# Designing a minibinder against a RelE/ParE family toxin

The target is a type II toxin-antitoxin system RelE/ParE family toxin from Hyphomicrobiales.

Target sequence: MLFRVRIDPAALRQIDQFATYLRSYSEVFAAEQTERLDRILRLNLGEAPRTWGFFPLIGAPYRAYLFRVGRRTQYWIVYTVDEGTRTVDILSFWNADPESFEL

Starting binder: MDEEKEDELELYEEREDQFNEWRKWFKFIINNPKFVKKQAKKYNERMGTDLSPEEFRAFLIERFAKTLEDMKEELEEIKRRLNQ

Every structure here is a prediction, and every statement about binding is inferred from those structures, with nothing measured.

## Gln18Met

Gln18 lies in helix 1 of the starting binder, which has no reliable docking position and so no contacts to assign. The Gln18Met mutant, modelled with the target, is seemingly a weaker binder. It also fails to settle in place, so contacts cannot explain the drop. Gln18 stays.

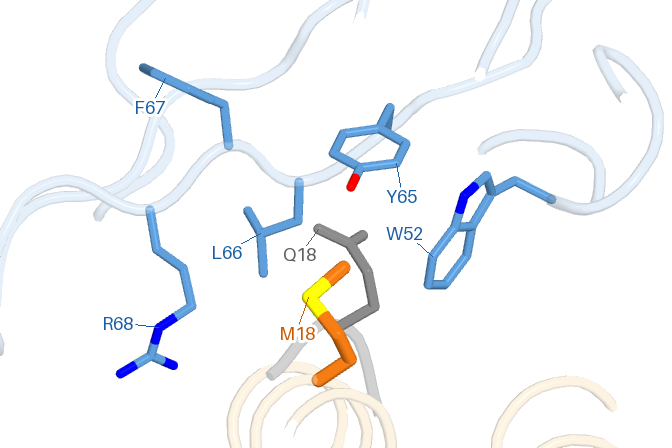
Gln18Met near target Trp52, Tyr65 and Leu66, with the old side chain gray, the new one orange and target residues blue. Throughout, dashed lines are the polar contacts of just the one model drawn; the description keeps to bonds found in a majority of the models.

## Gln39Asn

This change shortens an amide side chain in helix 2 of the still unplaced binder. Predicted binding rises sharply, and Asn39 is carried forward. The binder now docks convincingly, with Asn39 touching the target's last residue, Leu103, and hydrogen bonding to its backbone. The shorter amide may sit at a better distance to hold this tail.

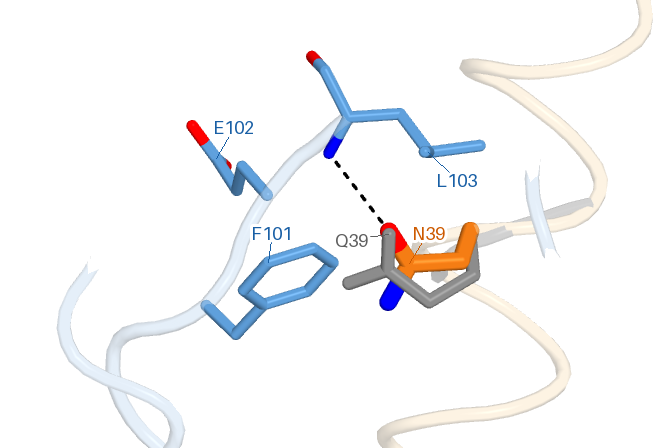
Gln39Asn beside target Phe101, Glu102 and Leu103, with the old binder laid onto the new pose.

## Phe28Leu

Phe28, in binder helix 1, rests against target Pro98. In the model, changing it to leucine helps binding, and Leu28 is kept. It touches the same proline, so the contacts leave the gain unexplained, though a smaller hydrophobic group may fit more comfortably.

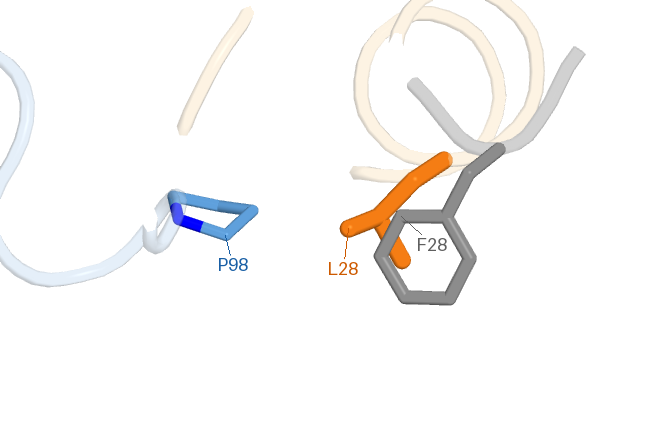
Phe28Leu beside target Pro98.

## Arg15His, Lys38Arg and Tyr43Leu

Binder Arg15, in helix 1, lies against target Thr51 and Trp52. In helix 2, Lys38 touches target Glu102 and hydrogen bonds to the Phe101 backbone, while Tyr43 meets target Leu57. The modelled triple mutant is seemingly a stronger binder and becomes the best design so far.

His15 keeps the same neighbours, Arg38 adds a hydrogen bond to the target's Pro98 backbone, and Leu43 shifts to target Leu103. Binder Asn39 and Thr67 also gain bonds to the target backbone. A firmer hold on the tail is plausible, but no single change can take the credit.

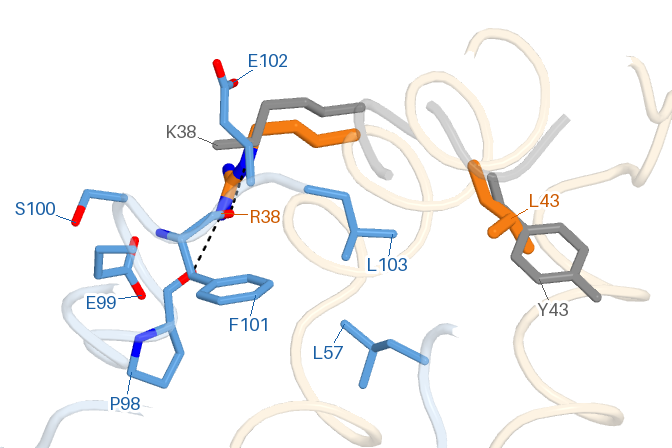
Lys38Arg and Tyr43Leu near target Leu57 and the stretch from Pro98 to Leu103.

## Asp70Phe

Asp70, in binder helix 3, makes no lasting contact with the target. With phenylalanine here, predicted binding goes up, and the change is kept. The ring lies against target Thr51 and Gly53. Glycine leaves its backbone exposed, probably offering a surface that suits a flat, nonpolar group better than a carboxylate.

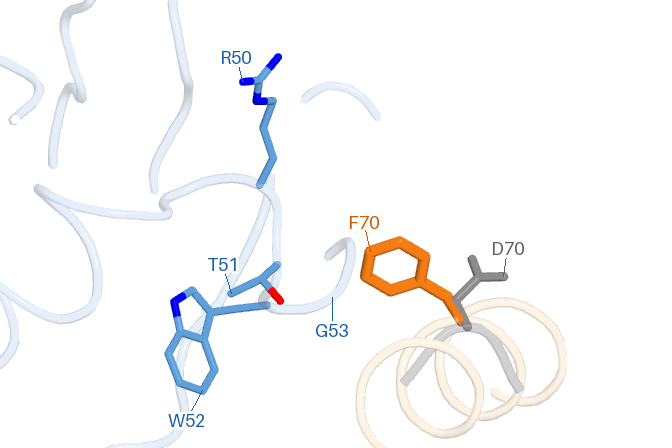
Asp70Phe beside the target loop from Arg50 to Gly53.

## Phe35Trp

Phe35, in binder helix 2, nestles among target Leu57, Pro98 and Phe101. Enlarging it to tryptophan badly hurts computed binding, so Phe35 stays. Trp35 keeps those neighbours and adds a hydrogen bond to the Phe101 backbone, but binder Asn39 loses hold of Phe101 and Arg38 of Glu102. The larger ring probably disturbs the tail.

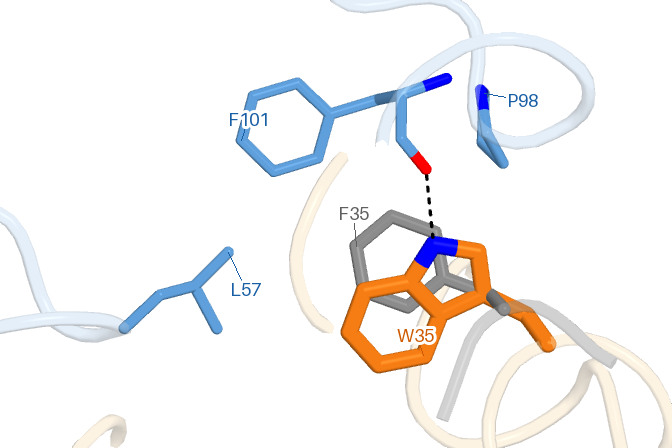
Phe35Trp among target Leu57, Pro98 and Phe101.

## Glu14Ala

Glu14, in binder helix 1, hydrogen bonds to target Asn44 and touches Trp52. The modelled alanine mutant seems no different as a binder and is not adopted. Ala14 still touches Trp52, while binder His15 gains a bond to the target's Thr51 backbone. The lost Asn44 bond appears dispensable.

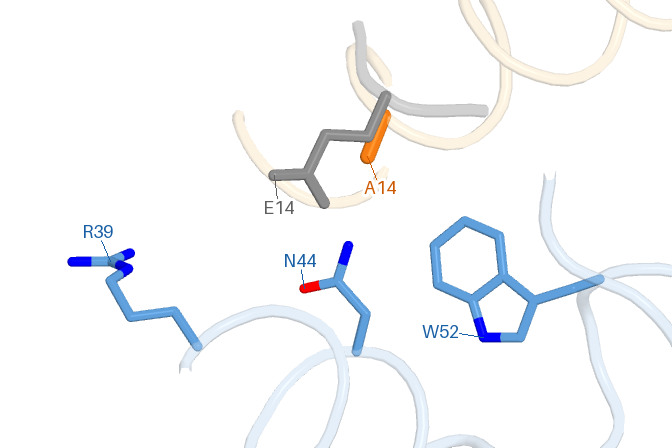
Glu14Ala near target Arg39, Asn44 and Trp52.

## Lys42Arg

Lys42, in binder helix 2, runs along target Glu102 and Leu103. With arginine, predicted binding stays put, and Lys42 remains. Arg42 adds a salt bridge to Glu102 and a hydrogen bond to the Leu103 backbone. Such bonds may gain little where water competes for the same groups.

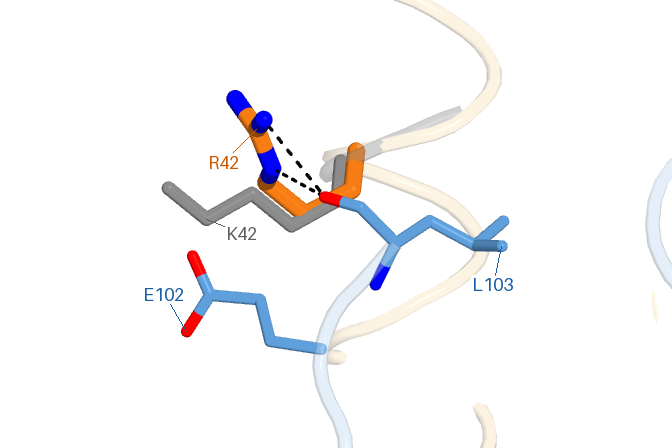
Lys42Arg beside target Glu102 and Leu103.

## Gln18His, Glu21Met and Met47Phe

Binder Gln18 touches target Trp52, Tyr65 and Leu66, hydrogen bonding to the Leu66 backbone. Its helix 1 neighbour Glu21 forms a salt bridge with target Arg68 and a hydrogen bond with Gln74. Met47, in helix 2, only grazes target Ile58. Together, the changes greatly hurt predicted binding and are dropped.

His18 keeps its neighbours but loses the backbone bond, Met21 trades its polar bonds for contact with Leu66 and Arg68, and Phe47 settles against Ile58. The added packing may not repay the lost bonds, though the effects cannot be separated.

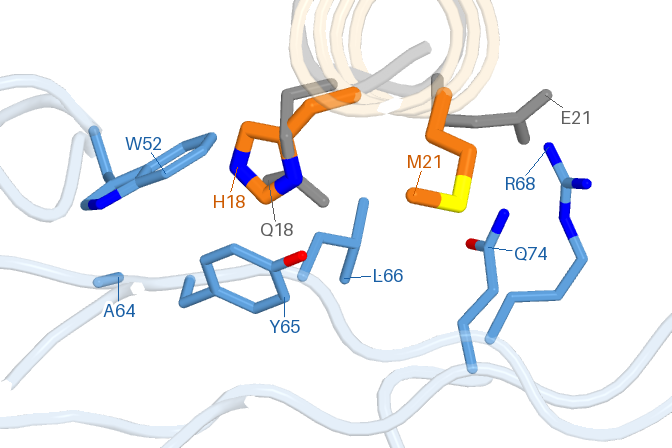
Gln18His and Glu21Met near target Trp52, Tyr65, Leu66, Arg68 and Gln74.

## Arg63Tyr

Arg63, in binder helix 3, touches target Pro56 and Gly59 and hydrogen bonds to the backbone of Pro56 and Ile58. The modelled tyrosine mutant is seemingly a far weaker binder and is discarded. It no longer docks reliably, so the cause is uncertain, but a rigid ring may be hard to fit against this loop.

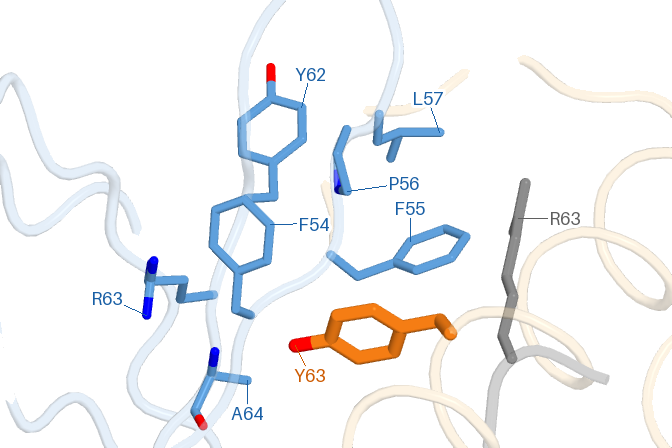
Arg63Tyr near target Phe54, Phe55, Pro56 and Leu57.

## Phe64Asp

Phe64, also in binder helix 3, leans on target Pro56. With aspartate, predicted binding goes down, so Phe64 stays. Asp64 finds no lasting partner, and binder Arg63 slips off target Gly59. Aromatic rings pair well with proline, and a short, charged group probably cannot supply that packing.

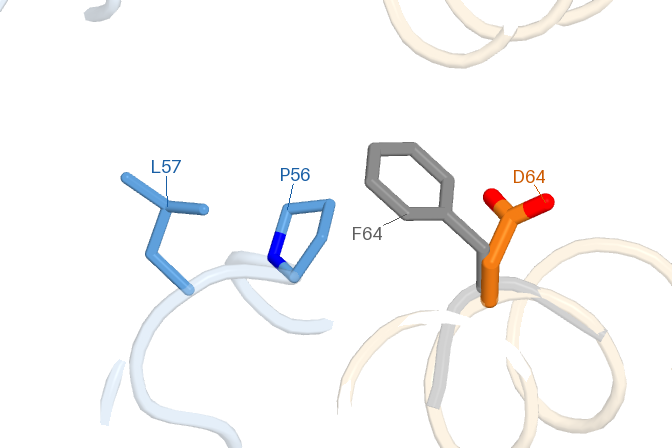
Phe64Asp beside target Pro56 and Leu57.

## Trp22Tyr

Trp22, in binder helix 1, spans target Gly53, Phe54, Pro56, Ala64, Leu66 and Trp76. In the model, tyrosine neither helps nor hurts binding, and Trp22 is retained. Tyr22 keeps Gly53 and Trp76 and hydrogen bonds to the Ala64 backbone, while binder Thr67 and Phe70 move against target Phe54. These gains may offset the smaller ring.

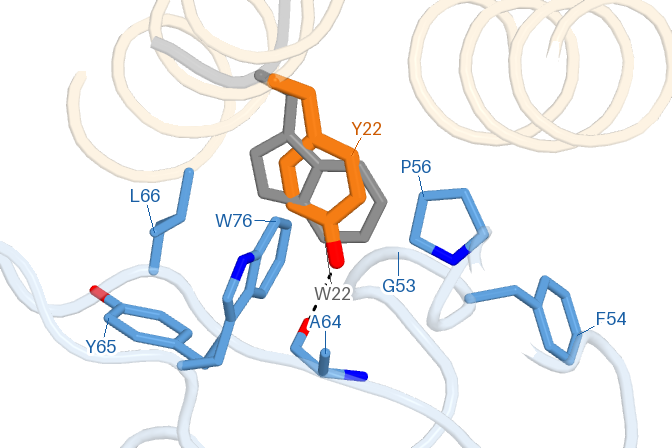
Trp22Tyr among target Gly53, Phe54, Pro56, Ala64, Leu66 and Trp76.

## Arg63Glu

This change reverses the charge of binder Arg63, which bonds to the backbone of target Pro56 and Ile58. The modelled mutant seems to bind about as well and is not adopted. Glu63 keeps only the Pro56 contact. Neither the positive charge nor the backbone bonds appear essential, suggesting that tyrosine's problem is its shape.

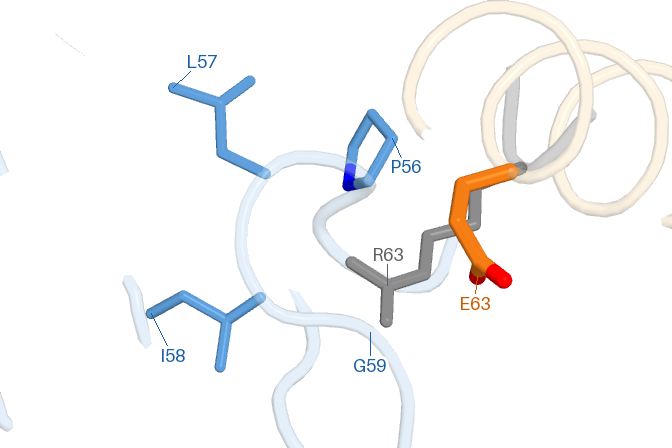
Arg63Glu beside the target loop from Pro56 to Gly59.

## Glu14Asp

Here binder Glu14, which contacts target Asn44 and Trp52, is shortened but keeps its charge. Predicted binding holds level, and Glu14 stays. Asp14 preserves both contacts, including the hydrogen bond. Together with the alanine mutant, this suggests a tolerant position.

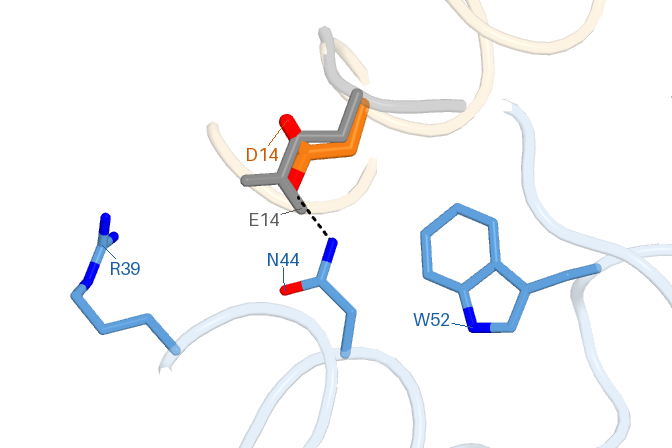
Glu14Asp near target Arg39, Asn44 and Trp52.

## Gln18Leu, Phe35His and Glu74Ala

Binder Gln18 bonds to the target's Leu66 backbone, and Phe35 sits among target Leu57, Pro98 and Phe101. Glu74, in binder helix 3, touches and hydrogen bonds to target Thr51. The combined changes severely hurt computed binding and are dropped. The mutant has no dependable docking position. Leu18 and Ala74 lack hydrogen-bonding side chains and His35 is more polar, but which matters most is unknown.

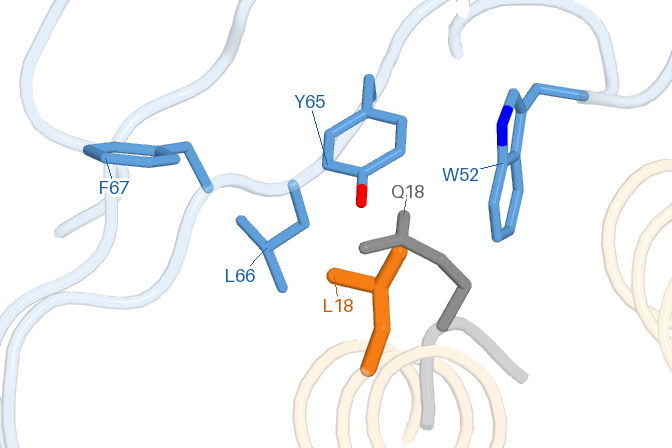
Gln18Leu near target Trp52, Tyr65, Leu66 and Phe67.

## Phe70Tyr

Binder Phe70 covers target Thr51 and Gly53, and this change adds a hydroxyl. The modelled mutant is seemingly a weaker binder, so Phe70 stays. Tyr70 hydrogen bonds to the target's Arg50 backbone and keeps Gly53, but leaves Thr51. Satisfying the hydroxyl may pull the ring from its better position.

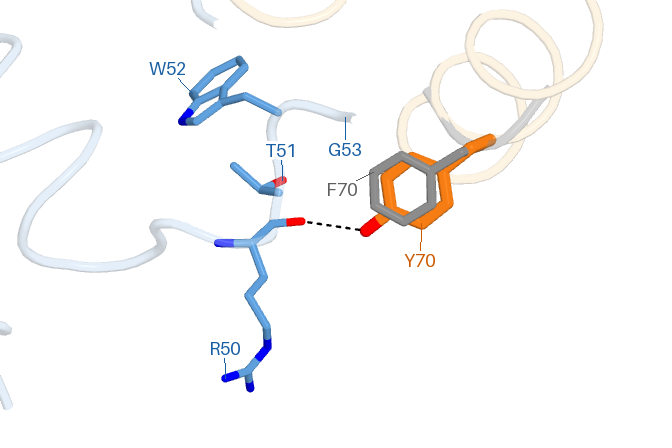
Phe70Tyr beside target Arg50, Thr51, Trp52 and Gly53.

## Trp25Ile

Trp25, in binder helix 1, contacts target Leu57, Trp76 and Ala96 and hydrogen bonds to the Ala96 backbone. With isoleucine, predicted binding falls steeply, so Trp25 stays. Ile25 touches Leu66, Trp76 and Ala96 but loses Leu57 and the hydrogen bond. Binder Asp17 also loses its salt bridge to target Arg68. The site probably needs the indole's reach and its NH donor.

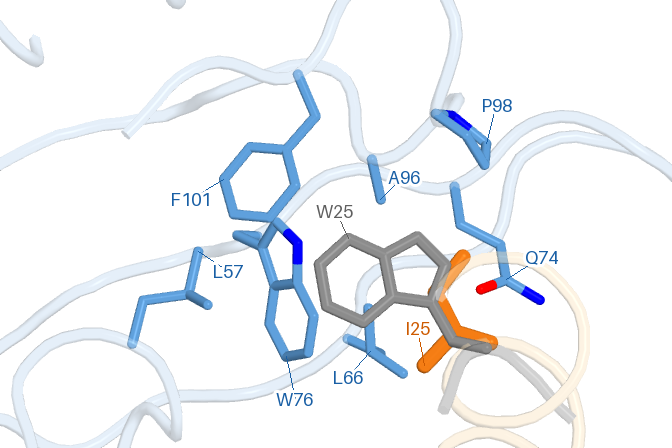
Trp25Ile among target Leu57, Leu66, Trp76 and Ala96.

## The resulting design

The best design overall carries Arg15His, Phe28Leu, Lys38Arg, Gln39Asn, Tyr43Leu and Asp70Phe. It docks convincingly and is predicted to bind far better than the starting binder.

Final binder: MDEEKEDELELYEEHEDQFNEWRKWFKLIINNPKFVKRNAKKLNERMGTDLSPEEFRAFLIERFAKTLEFMKEELEEIKRRLNQ

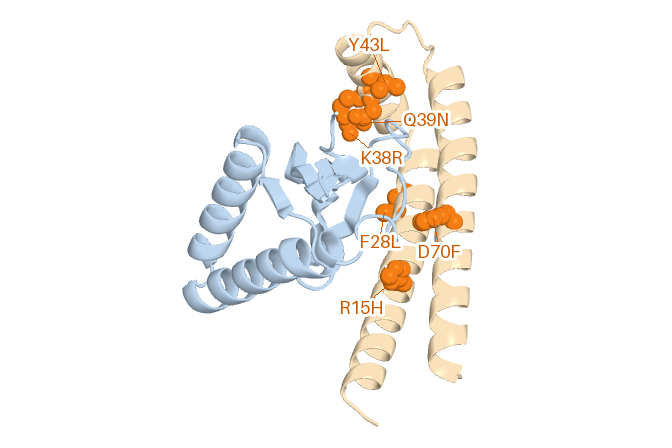
The whole final complex, with the target pale blue, the binder pale orange and side chains that differ from the start as orange spheres.

## What this target wants from a binder

The predictions favor a binder that holds the target's tail, from Pro98 to Leu103. Binder Asn39 bonds to its backbone, joined by Arg38 and Arg46, while Leu28, Phe35 and Leu43 supply nonpolar packing.

They also favor aromatics across the neighbouring surface: tryptophan at binder position 25, tryptophan or tyrosine at 22, and phenylalanine at 64 and 70, against target Pro56 and Gly53 respectively. Binder Gln18 and Glu21 make polar bonds to the target's Leu66 backbone and Arg68 and seem worth keeping, although the evidence comes mostly from combined changes. Binder positions 14, 42 and 63 accept some variation.

In these models, the changes to avoid are a larger ring at binder position 35, tyrosine at 63 or 70, aspartate at 64 and isoleucine at 25. An extra hydrogen bond does not reliably improve predicted binding, especially when it comes at the cost of existing packing.